The target is a Tol-Pal system-associated acyl-CoA thioesterase from unclassified Pelagibacteraceae.

Target sequence: MFNFSLKVYYEDTDSGGVVYYANYLKFTERARTNMIQDLGFTLNQLHDDYDCLFIVKKVNCEYLQSAKLEDILEVHSKIIQVKNASFELEQNIYRNNKIIFQSNIIMVCVNTKGKPKKIPENIALLLR

Starting minibinder sequence: GKEEELAILRRAFQLAKRDGDVKVTLPSVDMAMSKSGDHLRVTLEFNDYDPDAASDFLAALPR

All structures and binding outcomes here come from computed predictions of the interface, not from measurements.

## Mutant 1: R41S

Suppose R41S is introduced into the binder. What happens to its predicted binding?

Result: Probably little change. Arg41, on the binder's third strand, forms a salt bridge with the target's Glu62. Serine hydrogen-bonds to Glu62 instead, and binder Thr43 gains a hydrogen bond to target Asn60, so the charge pair seems replaceable. The parent sequence, meaning the best design so far, gives way only to an improvement and so keeps Arg41.

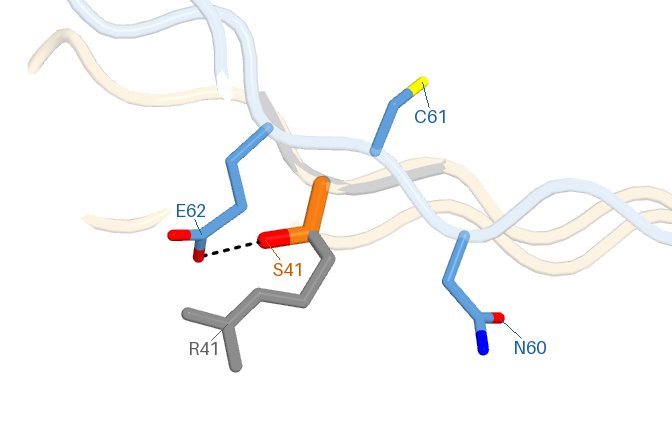
R41S near target Asn60, Cys61 and Glu62, with the old side chain gray, the new one orange and target residues blue. Throughout, dashed lines are the polar contacts of just the one model drawn; the description keeps to bonds found in a majority of the models.

## Mutant 2: K17R and Y49I

True or false: the mutant with K17R and Y49I binds about as well as the parent sequence?

Result: False; it is predicted to bind worse. In the binder's first helix, Arg17 rests against target Tyr21 as lysine does. In a binder loop, Tyr49 covers the target's Ile55, Val108, Val110 and Pro116, and the smaller isoleucine no longer reaches Val108. Binder Leu58 also loses touch with target Ala22. Reduced nonpolar contact may be the cost, but neither change can be singled out, and both are dropped.

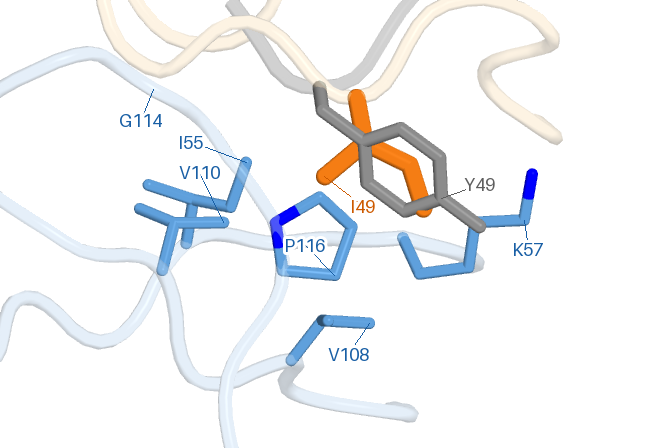
Y49I beside target Ile55, Val108, Val110 and Pro116.

## Mutant 3: E3A

Does E3A make the binder bind the target better?

Result: No, predicted binding stays about the same. Position 3 lies early in the binder's first helix, where neither glutamate nor alanine makes lasting contact with the target. Glu3 stays.

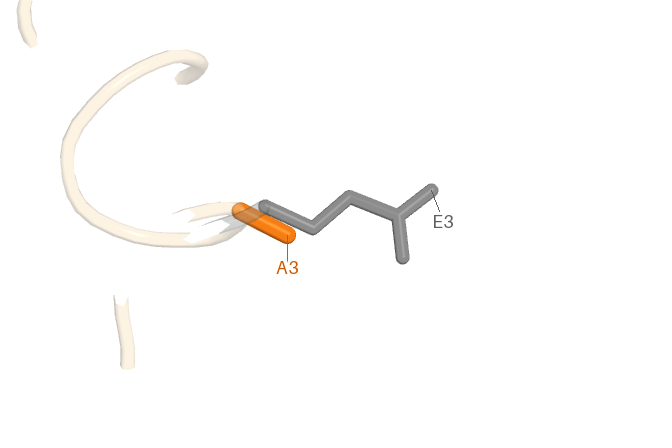
E3A, with no target residue close enough to draw.

## Mutant 4: V42L and L58V

What do V42L and L58V together do to affinity for the target?

Result: They raise the predicted affinity. On the binder's third strand, Leu42 preserves valine's backbone hydrogen bond to target Cys61 and its contact with Tyr63, and now also nestles against Cys61. In the binder's second helix, Val58 touches target Lys26 as well as Ala22 and Leu25, which leucine already meets.

Lengthening one nonpolar side chain and shortening another may give a closer fit, though their separate effects are unknown. This mutant becomes the parent sequence.

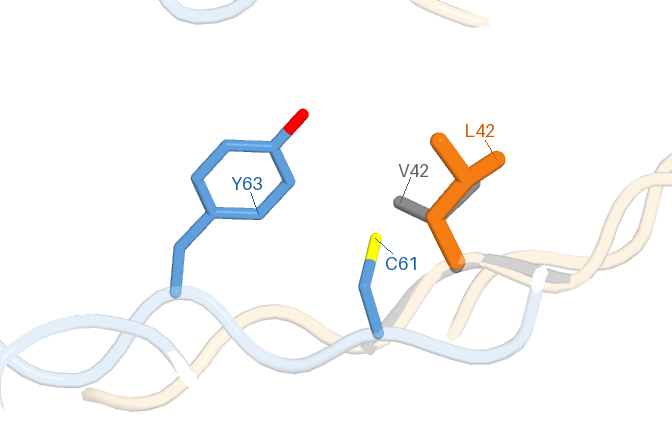
V42L beside target Cys61 and Tyr63.

## Mutant 5: K17Q

How does K17Q affect the binder's grip on the target?

Result: It leaves modelled binding essentially unchanged. Glutamine lies against the target's Tyr21 just as lysine does, which suggests that this contact needs no positive charge. The parent sequence keeps Lys17.

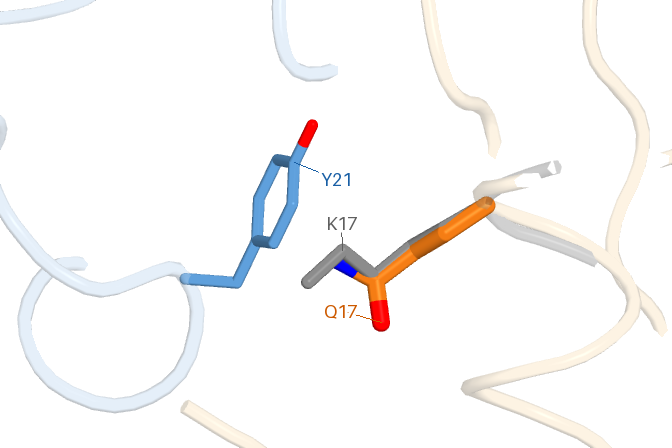
K17Q next to target Tyr21.

## Mutant 6: K17L and F46D

Suppose the binder receives K17L and F46D. What happens to its binding?

Result: It is predicted to weaken greatly. Leu17 maintains the contact with target Tyr21. On the binder's third strand, Asp46 retains the hydrogen bonds to target Lys57 but loses phenylalanine's contact with Val56. Binder Tyr49 newly leans on Lys57.

Aspartate is short, charged and costly to shield from water, making it a poor partner for valine. F46D is therefore the likelier cause, although it is not tested alone. Both changes are discarded.

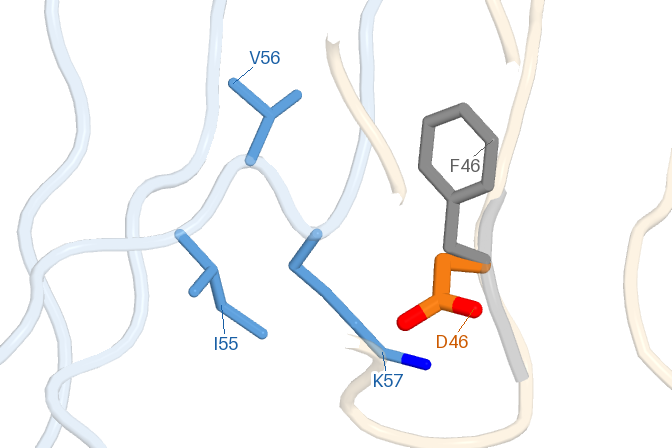
F46D beside target Ile55, Val56 and Lys57.

## Mutant 7: L40A

True or false: the L40A mutant and the parent sequence bind about equally?

Result: False; the mutant's computed binding is weaker. Leu40, on the binder's third strand, touches the target's Tyr21 and Tyr63 and shares a backbone hydrogen bond with Tyr63. Alanine retains these contacts, while binder Met33 comes up against Tyr21 and binder His39 loses its side-on contact with target Glu62. A lone methyl group probably fills the space by the aromatic rings less well than leucine. Leu40 stays.

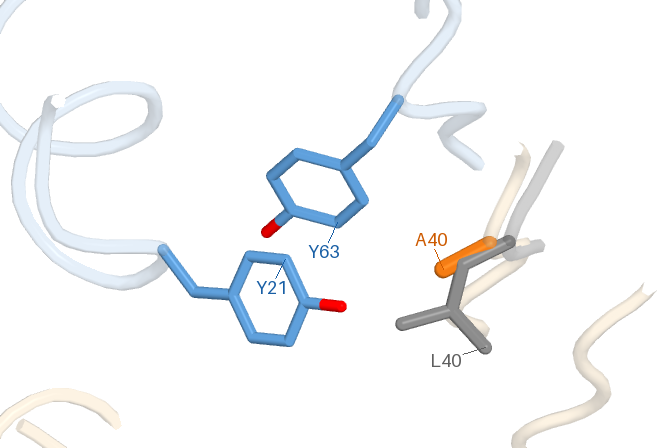
L40A beside target Tyr21 and Tyr63.

## Mutant 8: A54F

Does A54F strengthen binding to the target?

Result: Yes, predicted binding goes up. Position 54, in the binder's second helix, touches target Val56 as either alanine or phenylalanine. With no new partner to explain the gain, a reasonable inference is that the ring buries more nonpolar surface at the same spot, which binder Phe46 also contacts. A54F joins V42L and L58V in the parent sequence.

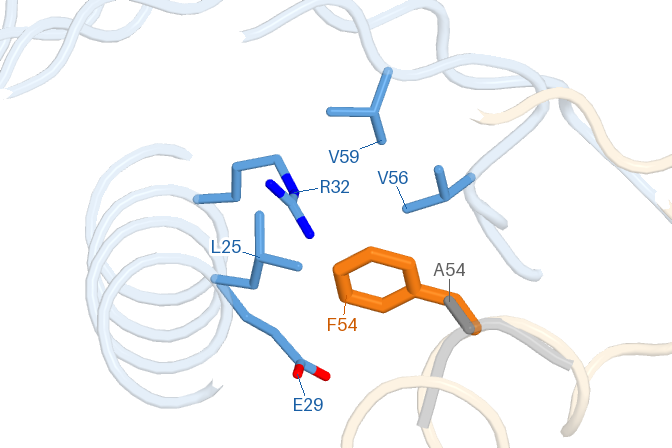
A54F among target Leu25, Glu29, Arg32, Val56 and Val59.

## Mutant 9: H39T

What does H39T do to affinity?

Result: The predicted affinity hardly moves. In the parent sequence, His39 on the binder's third strand hydrogen-bonds to target Glu62 and touches both Glu62 and Leu64. Threonine keeps only the Leu64 contact. The bond to Glu62 seems to add little, perhaps because water can satisfy the same polar groups. His39 remains.

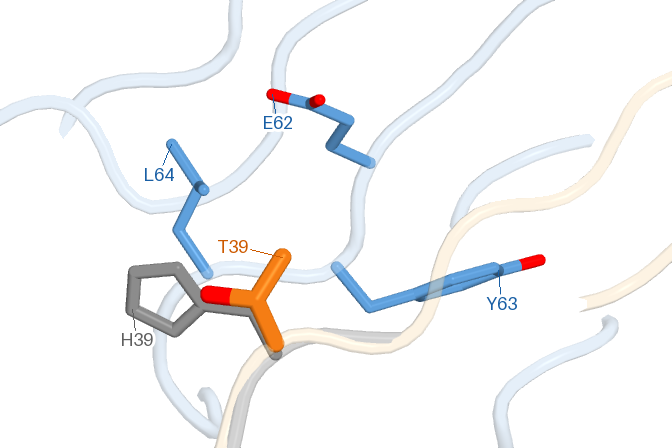
H39T near target Glu62, Tyr63 and Leu64.

## Mutant 10: L61I

How does L61I affect binding?

Result: Modelled binding is much as before. Leu61, in a loop near the binder's C-terminus, sits against target Ala22. Isoleucine, equally large but differently branched, also reaches Tyr21. The added contact brings no clear benefit, and the change is not kept.

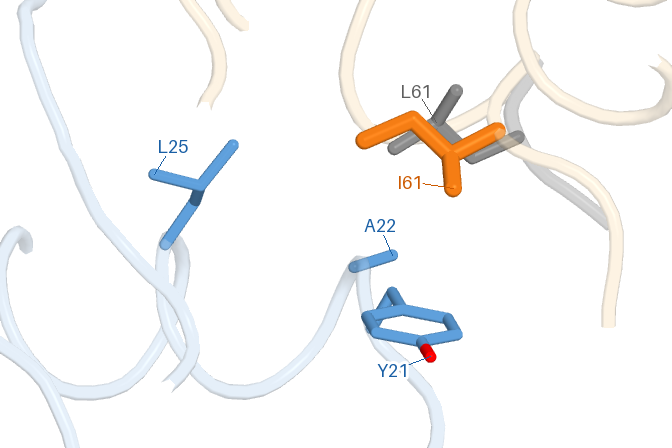
L61I beside target Tyr21, Ala22 and Leu25.

## Mutant 11: L42E and Y49N

Suppose L42E and Y49N are introduced together. What happens to binding?

Result: It is expected to weaken. Binder Glu42 holds on to target Cys61, including the backbone hydrogen bond, and adds a hydrogen bond to Tyr63. Binder Asn49 still touches target Ile55 and Val110 and hydrogen-bonds to the backbone of Gly114, but loses Val108 and Pro116. Elsewhere, binder Leu44 and Phe54 gain contacts with target Val59 and Leu25 respectively, while binder Glu45 loses target Lys58.

The new hydrogen bonds may not repay the cost of placing a charge at 42 or removing the ring at 49. Neither change is carried forward.

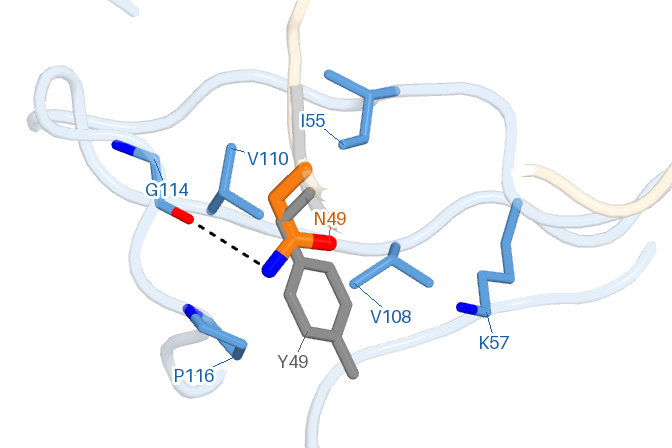
Y49N near target Ile55, Val108, Val110, Gly114 and Pro116.

## Mutant 12: D21N

True or false: the D21N mutant binds about as well as the parent sequence?

Result: True, according to the prediction. The change removes a negative charge from a binder loop, but neither side chain settles against the target. The binder keeps Asp21.

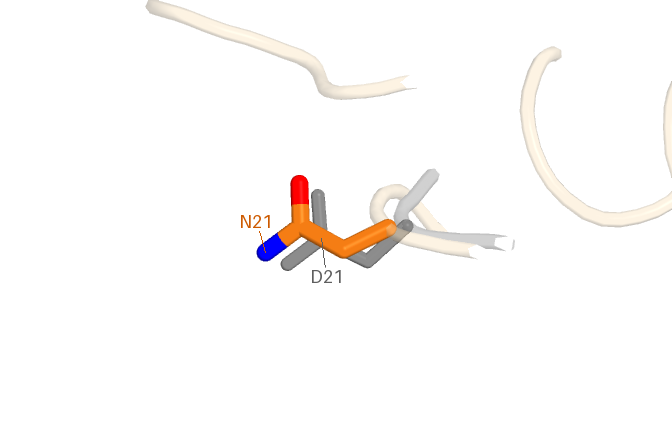
D21N, with no target residue near enough to show.

## Mutant 13: L61M

Does L61M make the binder bind better?

Result: No, computed binding stays about level. The flexible methionine meets target Ala22 as leucine does, and binder Phe54 picks up a contact with target Leu25. Together with L61I, this suggests that several nonpolar shapes serve equally well here. Leu61 stays.

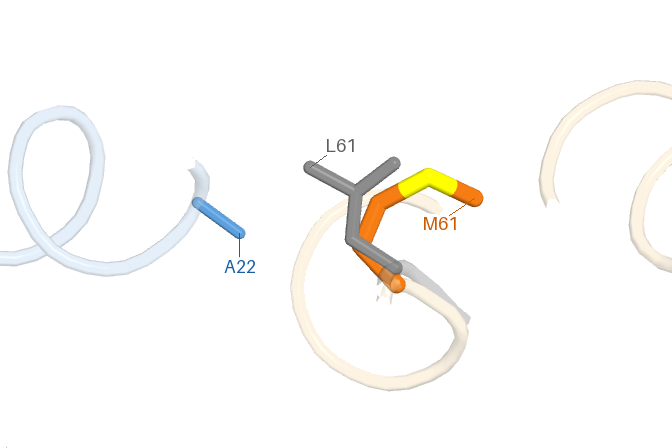
L61M next to target Ala22.

## Mutant 14: R11A and H39T

What do R11A and H39T do to affinity?

Result: They leave the predicted affinity about where it is. Position 11, in the binder's first helix, has no persistent target partner before or after. Binder Thr39 touches target Glu62 and Leu64 this time but again lacks histidine's hydrogen bond, further suggesting that the bond is dispensable. Neither change is adopted.

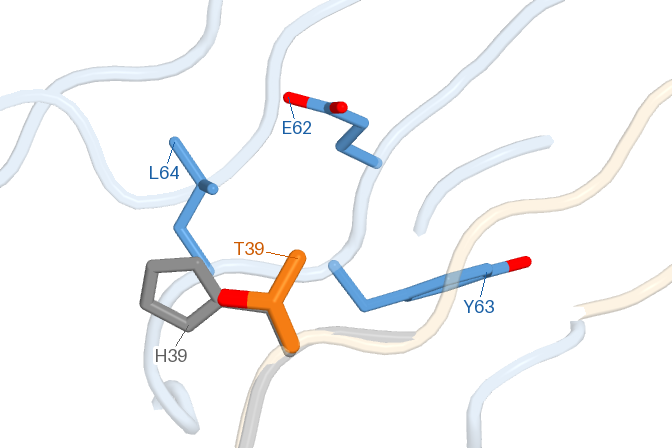
H39T beside target Glu62, Tyr63 and Leu64.

## Mutant 15: R41H

How does R41H affect binding?

Result: It makes little difference to modelled binding. Histidine gives up arginine's contact and salt bridge with target Glu62 and hydrogen-bonds to Asn60 instead. Binder His39 also loses its hydrogen bond to Glu62, while binder Leu44 gains contact with target Val59. As with serine, other interactions appear able to stand in for the charge pair. Arg41 is retained.

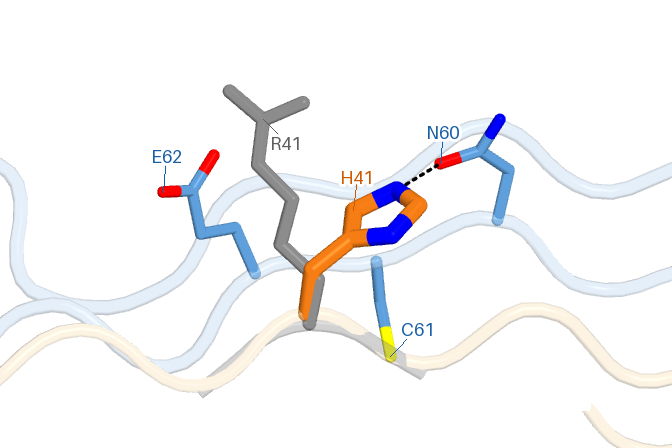
R41H near target Asn60, Cys61 and Glu62.

## Mutant 16: R63Q

Suppose the binder carries R63Q. What happens to its binding?

Result: Probably very little, by the prediction. The binder's C-terminal residue lies against target Tyr20 whether it is arginine or glutamine, so its charge seems unimportant. The parent sequence stands.

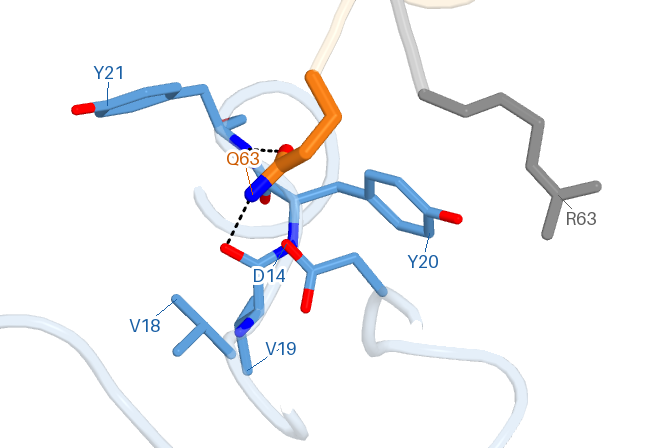
R63Q near target Val19, Tyr20 and Tyr21, with the old binder laid onto the new pose.

## Mutant 17: K17V and Y49N

True or false: the mutant with K17V and Y49N binds about as well as the parent sequence?

Result: True; their predicted binding is similar. Binder Val17 maintains the contact with target Tyr21. Binder Asn49 touches target Val110 and Pro116 but loses Ile55 and Val108.

Unless valine is compensating, the ring at 49 is less important than its broad contact suggests. That points to L42E as the likelier problem in mutant 11 and leaves the decline in mutant 2 without a clear explanation. The parent sequence keeps Lys17 and Tyr49.

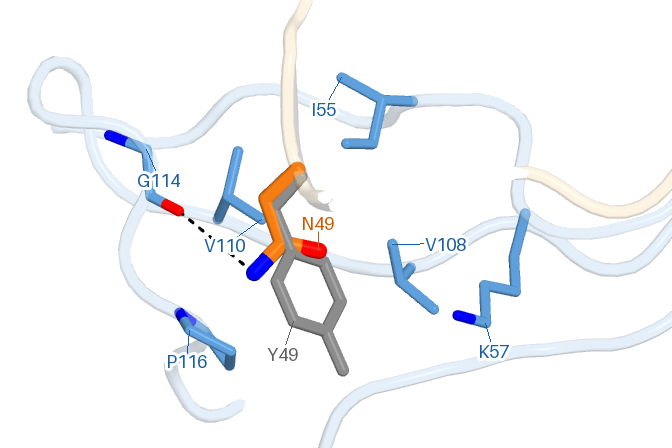
Y49N near target Ile55, Val108, Val110 and Pro116.

## Mutant 18: D38V

Does D38V improve binding to the target?

Result: No, binding is expected to stay about the same. Position 38, in the loop before the binder's third strand, only grazes target Tyr63 with either side chain. Valine probably finds too little to bury, and Asp38 stays.

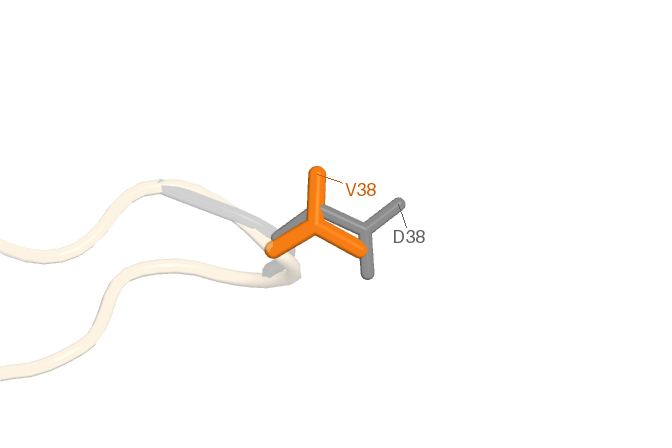
D38V, with no target residue close enough to draw.

## What the target wants

The best design carries V42L, L58V and A54F, and is predicted to bind far better than the starting binder, with a confidently modelled interface.

Final sequence: GKEEELAILRRAFQLAKRDGDVKVTLPSVDMAMSKSGDHLRLTLEFNDYDPDAFSDFVAALPR

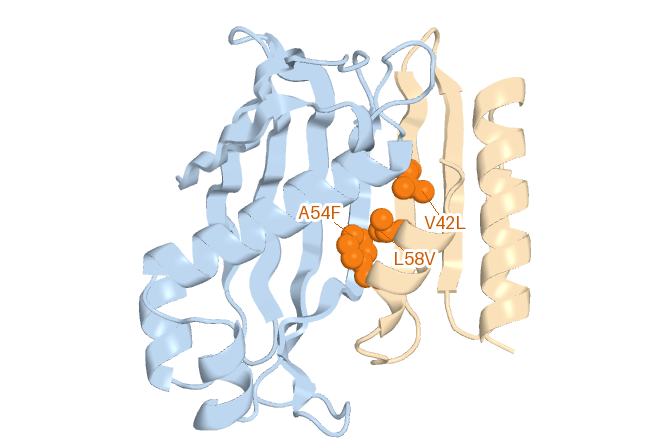
The whole final complex, with the target pale blue, the binder pale orange and the side chains that differ from the start as orange spheres.

The predictions favor a binder strand paired along a target strand, with backbone hydrogen bonds from binder positions 40, 42, 44 and 46 to target Tyr63, Cys61, Val59 and Lys57 respectively. Around this pairing, they favor well-fitted nonpolar side chains: leucine at 40 against the target's Tyr21 and Tyr63, and phenylalanine at 46 and 54 against its Val56. Leucine at 42, by target Cys61, and valine at 58, by target Ala22, Leu25 and Lys26, are supported as a pair.

Other binder positions look more forgiving. Positions 39 and 41 manage without their polar bonds to target Glu62, positions 17 and 63 accept glutamine, and 61 takes several nonpolar side chains. Tyr49 is a sensible default, though it may be replaceable. The changes tried at 3, 11, 21 and 38, which have little or no target contact, offer no predicted gain.

The predictions argue against shrinking Leu40 to alanine. They also disfavor acidic side chains at 42 and especially 46, although that inference rests on mutants carrying a second change.